# Redesigning a minibinder for a Trm112p-like protein, one candidate at a time

The target is a Trm112p-like protein from Mesangiospermae, possibly a single domain of it.

Target sequence: MRLFTHNMLSSNIKGVSNGFPLRIEVEQVLEKQVDFNPDFVKNLFPKLEWKALVDGARTLGYAELPEEADSSMLESEEFLRKVHHALLELHLEEGALTCPETGRKFPVTKGIPNMLLHEDEV

Starting binder, 85 residues: QKNKKKKLLKRLIRFLRFIIEEEYENEEEDLAAVFQNAFNLARTFGVNRGFVRALREIIEEYEDKEELFRKLKKFYKKLKKVAKQ

Predicted complex (target, then binder):
Amino acid sequence: MRLFTHNMLSSNIKGVSNGFPLRIEVEQVLEKQVDFNPDFVKNLFPKLEWKALVDGARTLGYAELPEEADSSMLESEEFLRKVHHALLELHLEEGALTCPETGRKFPVTKGIPNMLLHEDEV
Amino acid sequence: QKNKKKKLLKRLIRFLRFIIEEEYENEEEDLAAVFQNAFNLARTFGVNRGFVRALREIIEEYEDKEELFRKLKKFYKKLKKVAKQ
Repeated sequence: MRLFTHNMLSSNIKGVSNGFPLRIEVEQVLEKQVDFNPDFVKNLFPKLEWKALVDGARTLGYAELPEEADSSMLESEEFLRKVHHALLELHLEEGALTCPETGRKFPVTKGIPNMLLHEDEV
Repeated sequence: QKNKKKKLLKRLIRFLRFIIEEEYENEEEDLAAVFQNAFNLARTFGVNRGFVRALREIIEEYEDKEELFRKLKKFYKKLKKVAKQ
């Protein structure tokens, strides 16, 4: 699982009022190179929950993102490359995503979260 | 709450559109997780149980990421229809 996806996922368990961000439990992180696409990063930036990305990146071992960011920073290739690395090149390969409200664990196996809820959980 | 869940589902569909229509390779893992989240929300709006079961089987039994991506694209049209209802 990449932080790009983590930024969009929430716990949708019945009765949960704030299921975002999911807590990350790390068993294995891999780094995989992805071709840099600055336009992708620029177009995605306004859709990101920035704090969740920074906190998630630190959890995965990457601490170079600024605590705060705005659209003026998109002119910096250095900034875009850092965002690209955090979003797309860090993989939670084994671990779990955890509902911040209920503690419900969603296992991550081979980089894939199992987020499906049973009928009685929605 | 039904309106809140619909807004969240529409947000996830805009994200799926971004991944699928921009043809961003290496997103199959992310796509699967986003579809699962979207289907949890869509159950409120009458998504057929057969589609949920088929999605679960695809996610749990796929052999490679390209196969996963092709199979998941079929569910995208269904989610868009549900979100517009």

Every structure here is computed, and every effect rests on an interface score from a structure prediction model; nothing was measured, so whether any of these designs really binds is unknown.

## 1. F15I

Does the F15I candidate bind the target more or less avidly than the starting design, our first running best? Less avidly, according to the prediction. F15 sits in the binder's helix 1, where its ring rests against the target's M8. In the new model I15 only grazes M8, and the binder settles in a somewhat different position. Its neighbor L12 loses M8 as well, while F18 reaches M8 but leaves the target's F40 and N43. A likely reason is size: isoleucine is smaller than phenylalanine and has no ring to lay against the methionine. The starting design stays the running best.

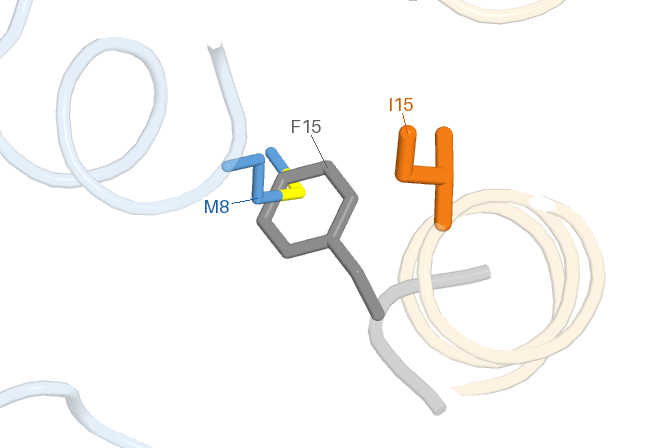
Close-up of F15I, with the old binder laid onto the new pose: old side chain gray, new one orange, the target's M8 blue. In every panel, a dashed line is a polar contact in that particular model; the description keeps to bonds found in a majority of the models.

## 2. F15I, D30G, N37Q, R43F

Do F15I, D30G, N37Q and R43F, made together, help or hurt? They hurt, and the predicted loss is large. In the running best, three of these residues line helix 2. D30 forms a salt bridge with the target's R2 and a hydrogen bond with T5, N37 bonds to S10 and N12, and R43 bonds to the backbone of L117 and lies against V122. F15 covers M8 from helix 1. The model can't place this candidate reliably, so its new contacts can't be read. Glycine has no side chain with which to replace D30's charge, which may be part of the problem, but four mutations at once leave the blame unassigned. The running best is unchanged.

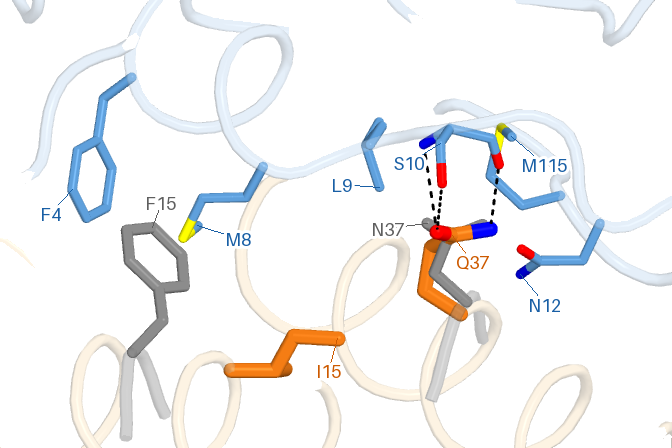
Close-up of N37Q and F15I, with the target's F4, M8, L9, S10, N12 and M115.

## 3. F15L, F18H, Y24R, R49M

Tighter, looser or the same: what is the predicted verdict on F15L, F18H, Y24R and R49M together? Much looser. F15 and F18 are neighbors on helix 1, with F15 on the target's M8 and F18 against F40, N43 and L44. Y24, in the loop that follows, also leans on F40, while R49 in helix 3 has only a light touch on E119. Once more the model finds no placement it trusts, so there are no new contacts to compare. Three aromatic side chains disappear together, two of them from around F40, and that may well matter, though no single mutation can be singled out. The starting design still leads.

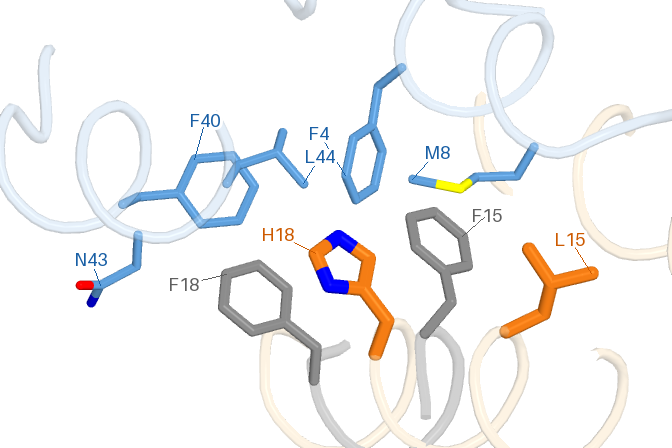
Close-up of F18H and F15L, laid onto the earlier design's pose, with the target's F4, M8, F40, N43 and L44.

## 4. N40W

Is N40W likely to make the binder stickier toward the target? No, it is predicted to be less sticky. N40, in helix 2, uses its side chain to hydrogen-bond to the backbone of the target's M115 and L117, and it also sits against L116 and L117. W40 keeps both leucines and adds V122, but both hydrogen bonds are gone. Nearby, R43 trades its bond to the backbone of L117 for a salt bridge with E119. The inference is that a big, mostly greasy ring doesn't make up for the small amide's polar contacts. The mutation is not kept.

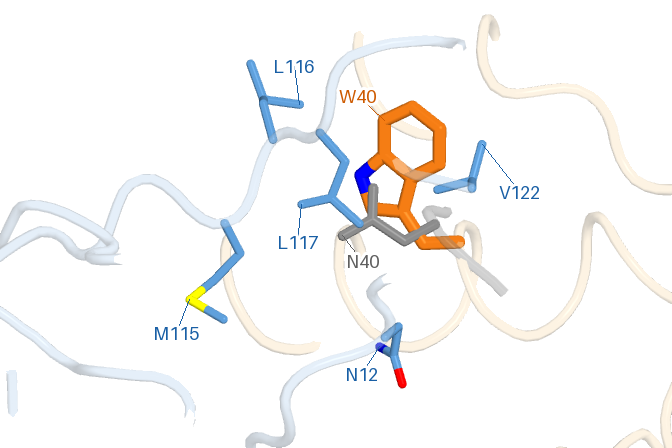
Close-up of N40W, with the target's N12, M115, L116, L117 and V122.

## 5. E61R

Does the E61R candidate bind the target more or less avidly than the running best? More avidly, the model predicts, by a clear margin. Residue 61 is near the end of helix 3, and neither the old glutamate nor the new arginine has a lasting contact with the target. The changes lie elsewhere: F18 moves from the target's N43 to F4, E29 comes to rest against G111, and E27 loses its salt bridge with R2. The mutation reverses a charge, but the contacts don't explain why that should help. E61R is carried forward, and this candidate becomes the running best.

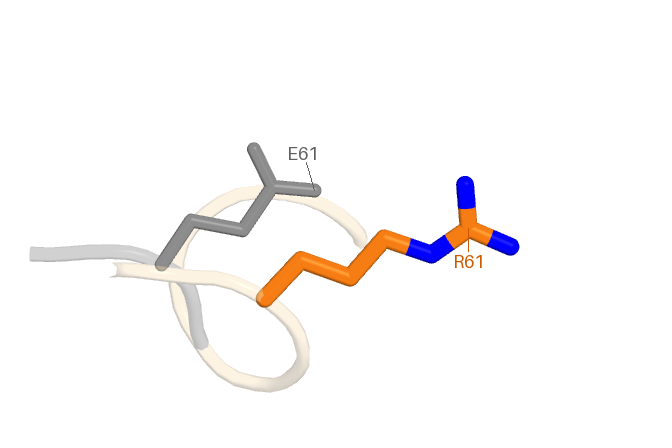
Close-up of E61R; no target residue is close enough to be drawn.

## 6. F15I, N37Q, R56K, E60Q

Do F15I, N37Q, R56K and E60Q help or hurt when added to the new running best? They hurt, on the model's reckoning. F15 now touches both F4 and M8 of the target, and I15 keeps only M8. Q37 holds on to N37's contacts, resting against L9 and bonding to the backbone of S10. In helix 3, K56 loses the contact R56 had with L116, and Q60 loses E60's hydrogen bond to N114. The smaller isoleucine may cover less of the target, but the losses in helix 3 could count just as much. The E61R design remains the running best.

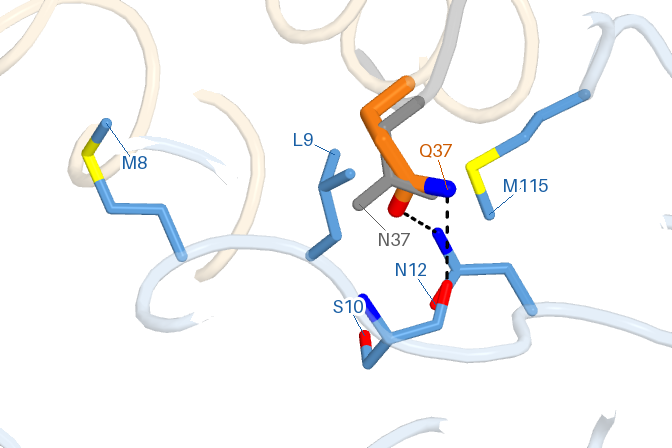
Close-up of N37Q, with the target's M8, L9, S10, N12 and M115.

## 7. E25Y, E29D, Q36I, L41M

What is the predicted verdict on E25Y, E29D, Q36I and L41M: tighter, looser or the same? Looser by a wide margin. Q36, in the middle of helix 2, hydrogen-bonds through its side chain to the backbone of the target's P113, M115 and L116. I36 still rests on M115 and L116, but those bonds are gone. D29 no longer reaches G111 and I112, Y25 gives up E25's faint touches on R2 and V34, and M41 stays against N12 just as L41 did. Isoleucine's side chain can't hydrogen-bond, a probable cost here, although the other mutations may share in it. None of the four is kept.

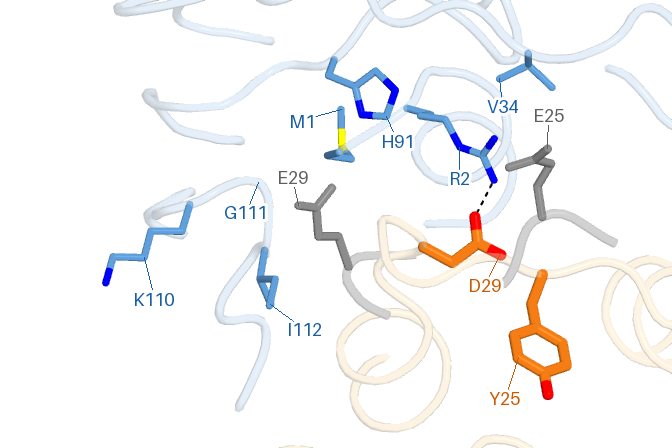
Close-up of E29D and E25Y, with the target's M1, R2, V34, H91, K110, G111 and I112.

## 8. F15I

Is F15I, now alone on the E61R background, likely to make the binder stickier? No, less sticky, by the model's estimate. F15 covers the target's F4 and M8; I15 merely brushes M8, and the binder moves on the surface. L12 loses M8 and F18 loses F40, while R14 and K7 pick up hydrogen bonds to the target's N7 and S17. Those new polar contacts don't rescue the candidate. The loss of the aromatic ring again looks like the simplest explanation. The running best stays put.

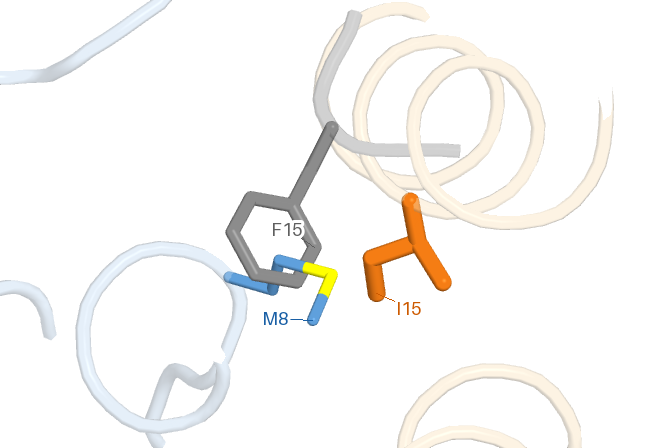
Close-up of F15I, with the old binder laid onto the new pose and the target's M8.

## 9. E27Y, L41V, L55M, R56V

Does the candidate carrying E27Y, L41V, L55M and R56V bind more or less avidly than the running best? Far more avidly, in the prediction. Yet the contacts at the four positions hardly change. Y27, at the start of helix 2, touches R2 as lightly as E27 did, and V41 stays against N12. In helix 3, M55 and V56 both rest on L116, as L55 and R56 did before them. Close by, I59 joins them on L116, and K65 comes to lie along K110. Uncharged valine may suit the greasy L116 better than arginine does, but that wouldn't account for so large a gain, and the four mutations were never separated. All four are carried forward in the new running best.

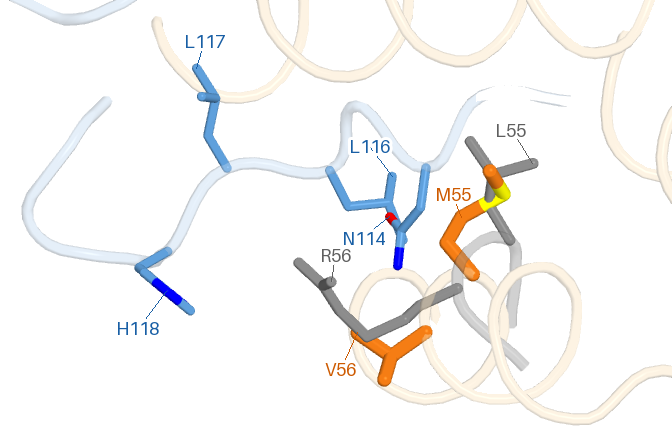
Close-up of R56V and L55M, with the target's N114, L116, L117 and H118.

## 10. T44G

Does T44G help or hurt? It hurts, with a large predicted drop. T44 is toward the end of helix 2 and has no lasting contact with the target, and G44 has none either. The damage shows up at a distance: N26 loses H91, and E29 pulls back from G111 and E93. F18, I19 and E22 gain contacts with L44, F4 and F40, without making up the difference. Glycine has no side chain, so the helix may lose some internal support, but the contacts can't confirm it. T44 stays.

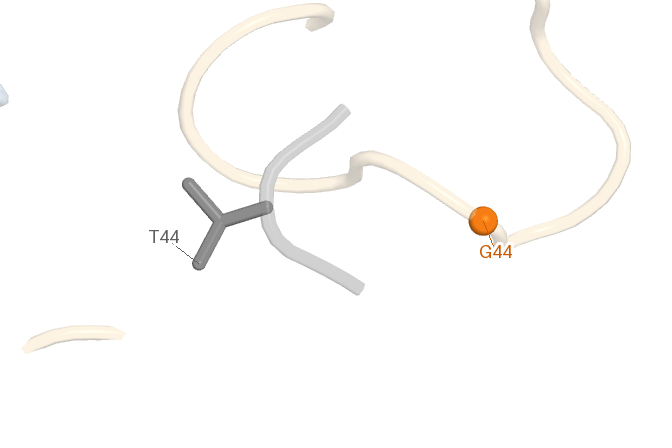
Close-up of T44G, with the old binder laid onto the new pose; no target residue is close enough to be drawn.

## 11. F15I

Tighter, looser or the same: what does the model say of F15I on this newer background? Much looser. I15 keeps the target's M8 but loses F4, which F15 had also covered. Farther away, E25 loses V34, R43 loses V122 and K65 loses I112. The smaller, non-aromatic side chain again seems to cover too little, although the distant losses may add to the drop. F15 stays in the running best.

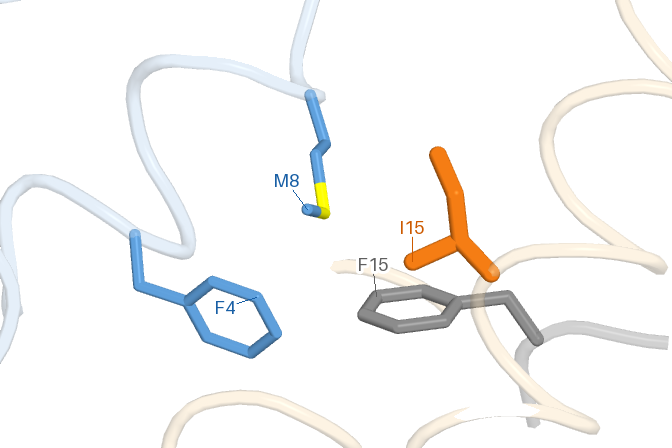
Close-up of F15I, with the target's F4 and M8.

## 12. E25R, F39Y, R43N, M55N

Are E25R, F39Y, R43N and M55N together likely to make the binder stickier? No, far less sticky, if the prediction holds. E25, in the loop before helix 2, bonds through its backbone to the target's R2 and rests on V34, despite sitting near the like-charged D35. R25 has none of these contacts. Y39 stays on L116, but N43 loses the bond to the backbone of L117 and only skims V122, while N55 leaves L116 altogether. Polar asparagine is probably a poor partner for that leucine, though the trial can't weigh it against the other changes. The running best stands.

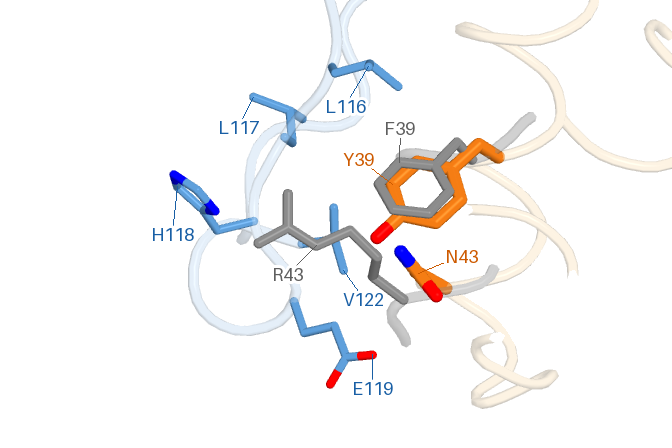
Close-up of R43N and F39Y, with the target's L116, L117, H118, E119 and V122.

## 13. L8R

Does the L8R candidate bind more or less avidly than the running best? Much less avidly, the model predicts. L8, early in helix 1, barely meets the target's N12, whereas R8 forms a hydrogen bond with it. R11 also gains bonds to N7, and L12 regains M8. Against that, E25 loses its contacts with R2 and V34. Local contacts therefore don't explain the size of the drop; perhaps a charge is simply unwelcome where a greasy side chain was. The mutation is dropped.

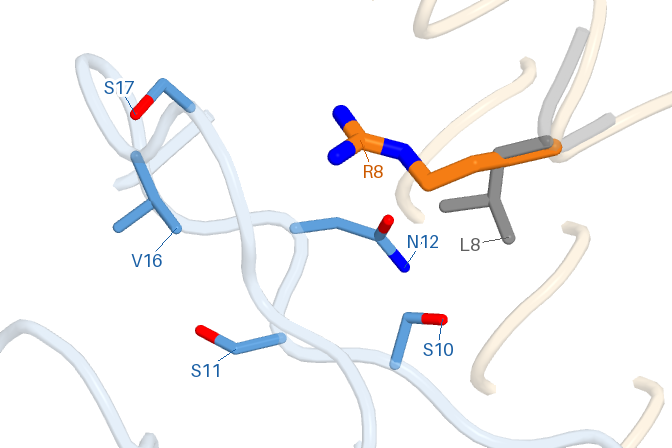
Close-up of L8R, with the old binder laid onto the new pose and the target's S10, S11, N12, V16 and S17.

## 14. A32M

Does A32M help or hurt? It hurts badly, in the model's view. A32, on helix 2, is a small residue that just meets the target's I112, and the longer M32 loses even that. N26 swaps its contact with H91 for a backbone hydrogen bond to R2, E25 leaves V34, and F18 finds N43 and L44. Methionine is much bulkier than alanine, so crowding is a fair guess. Alanine remains at position 32.

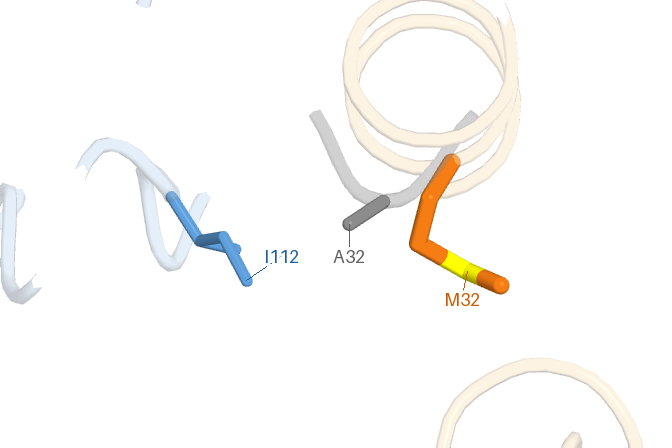
Close-up of A32M, with the target's I112.

## 15. E22N, Q36G, R43M, I59Q

What is the verdict on E22N, Q36G, R43M and I59Q together: tighter, looser or the same? Far looser, as predicted. N22, at the end of helix 1, gains a contact with the target's F40. G36, however, loses Q36's hydrogen bonds to the backbone of P113, M115 and L116 and hardly meets M115. M43 keeps V122 but not the bond to the backbone of L117, and Q59 leaves N114 and L116. With no side chain, glycine can't make the bonds glutamine did, which probably contributes, but the shares can't be divided. The running best holds.

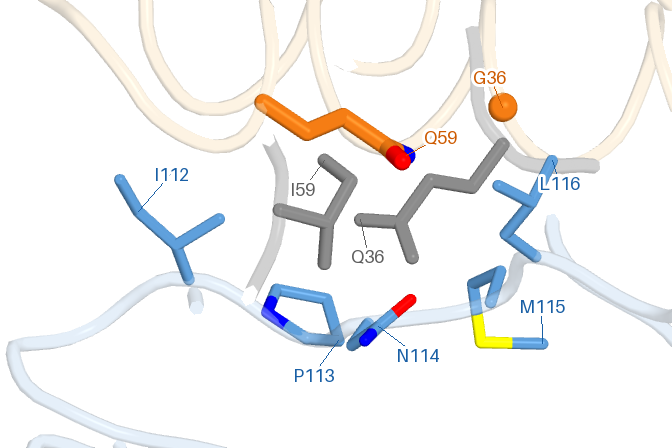
Close-up of Q36G and I59Q, with the target's I112, P113, N114, M115 and L116.

## 16. L8F, D30N, R43A, F69M

Is the combination of L8F, D30N, R43A and F69M likely to make the binder stickier? No, it is predicted to be far less sticky. F8 now rests on the target's S10. N30 keeps the hydrogen bond to T5 and adds others to the backbone of R2 and G111, but the salt bridge with R2 is lost. A43 has no contact left, M69 in helix 4 lets go of I112, and the whole binder shifts. Neutral asparagine can't replace aspartate's charge opposite R2, a plausible part of the loss among several. None of these mutations is kept.

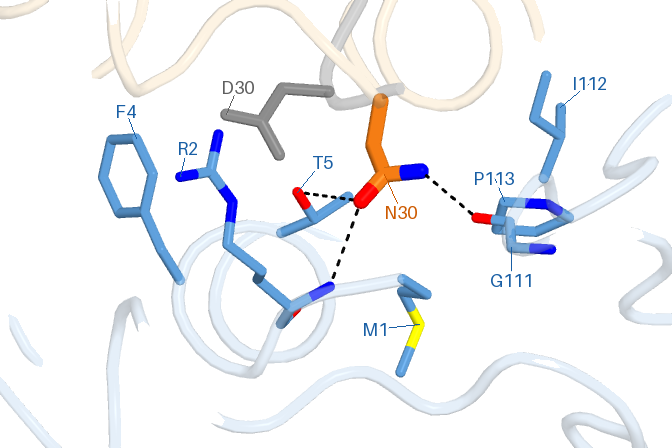
Close-up of D30N, with the target's M1, R2, F4, T5, G111, I112 and P113.

## The design that leads

The overall best is the candidate from trial 9, which carries E61R plus E27Y, L41V, L55M and R56V. It is predicted to bind far better than the starting design.

Final binder sequence: QKNKKKKLLKRLIRFLRFIIEEEYENYEEDLAAVFQNAFNVARTFGVNRGFVRAMVEIIERYEDKEELFRKLKKFYKKLKKVAKQ

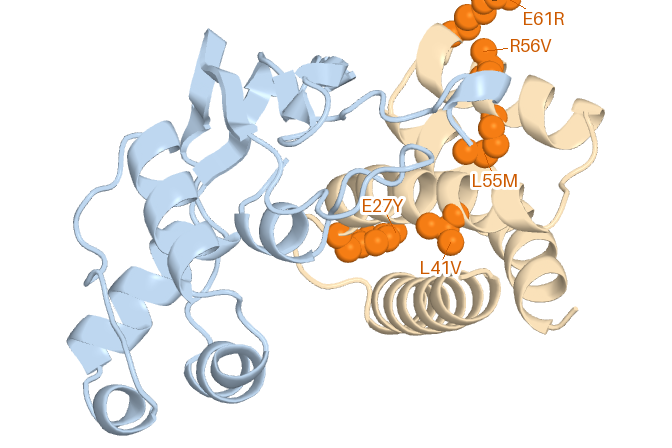
The whole final complex, target pale blue and binder pale orange, with the side chains that differ from the start as orange spheres.

## What this target wants from a binder

The predictions favor a polar helix 2 against the target's 113–117 stretch. Position 40 wants a small side chain that can hydrogen-bond to the backbone there, since tryptophan alone costs binding. Q36 and R43 appear to do similar work: every replacement tried at either lowered the score, though always in company. D30 seems valuable for its negative charge opposite R2, with the same caveat. N37 is less settled, because glutamine can keep its contacts.

On helix 1, the predictions favor an aromatic side chain at position 15, over F4 and M8. Isoleucine alone loses there on three backgrounds, and leucine was tried only within a losing group. On helix 3, uncharged side chains at 55, 56 and 59 suit L116, while asparagine at 55 and glutamine at 59 belong to groups that fared badly.

What to avoid is clearest where a single mutation was tested: arginine at 8, methionine at 32 and glycine at 44. All three are predicted to be very costly, even though those positions hardly meet the target. E61R, with no contact at all, is predicted to help. Residues away from the interface deserve as much care as those in it.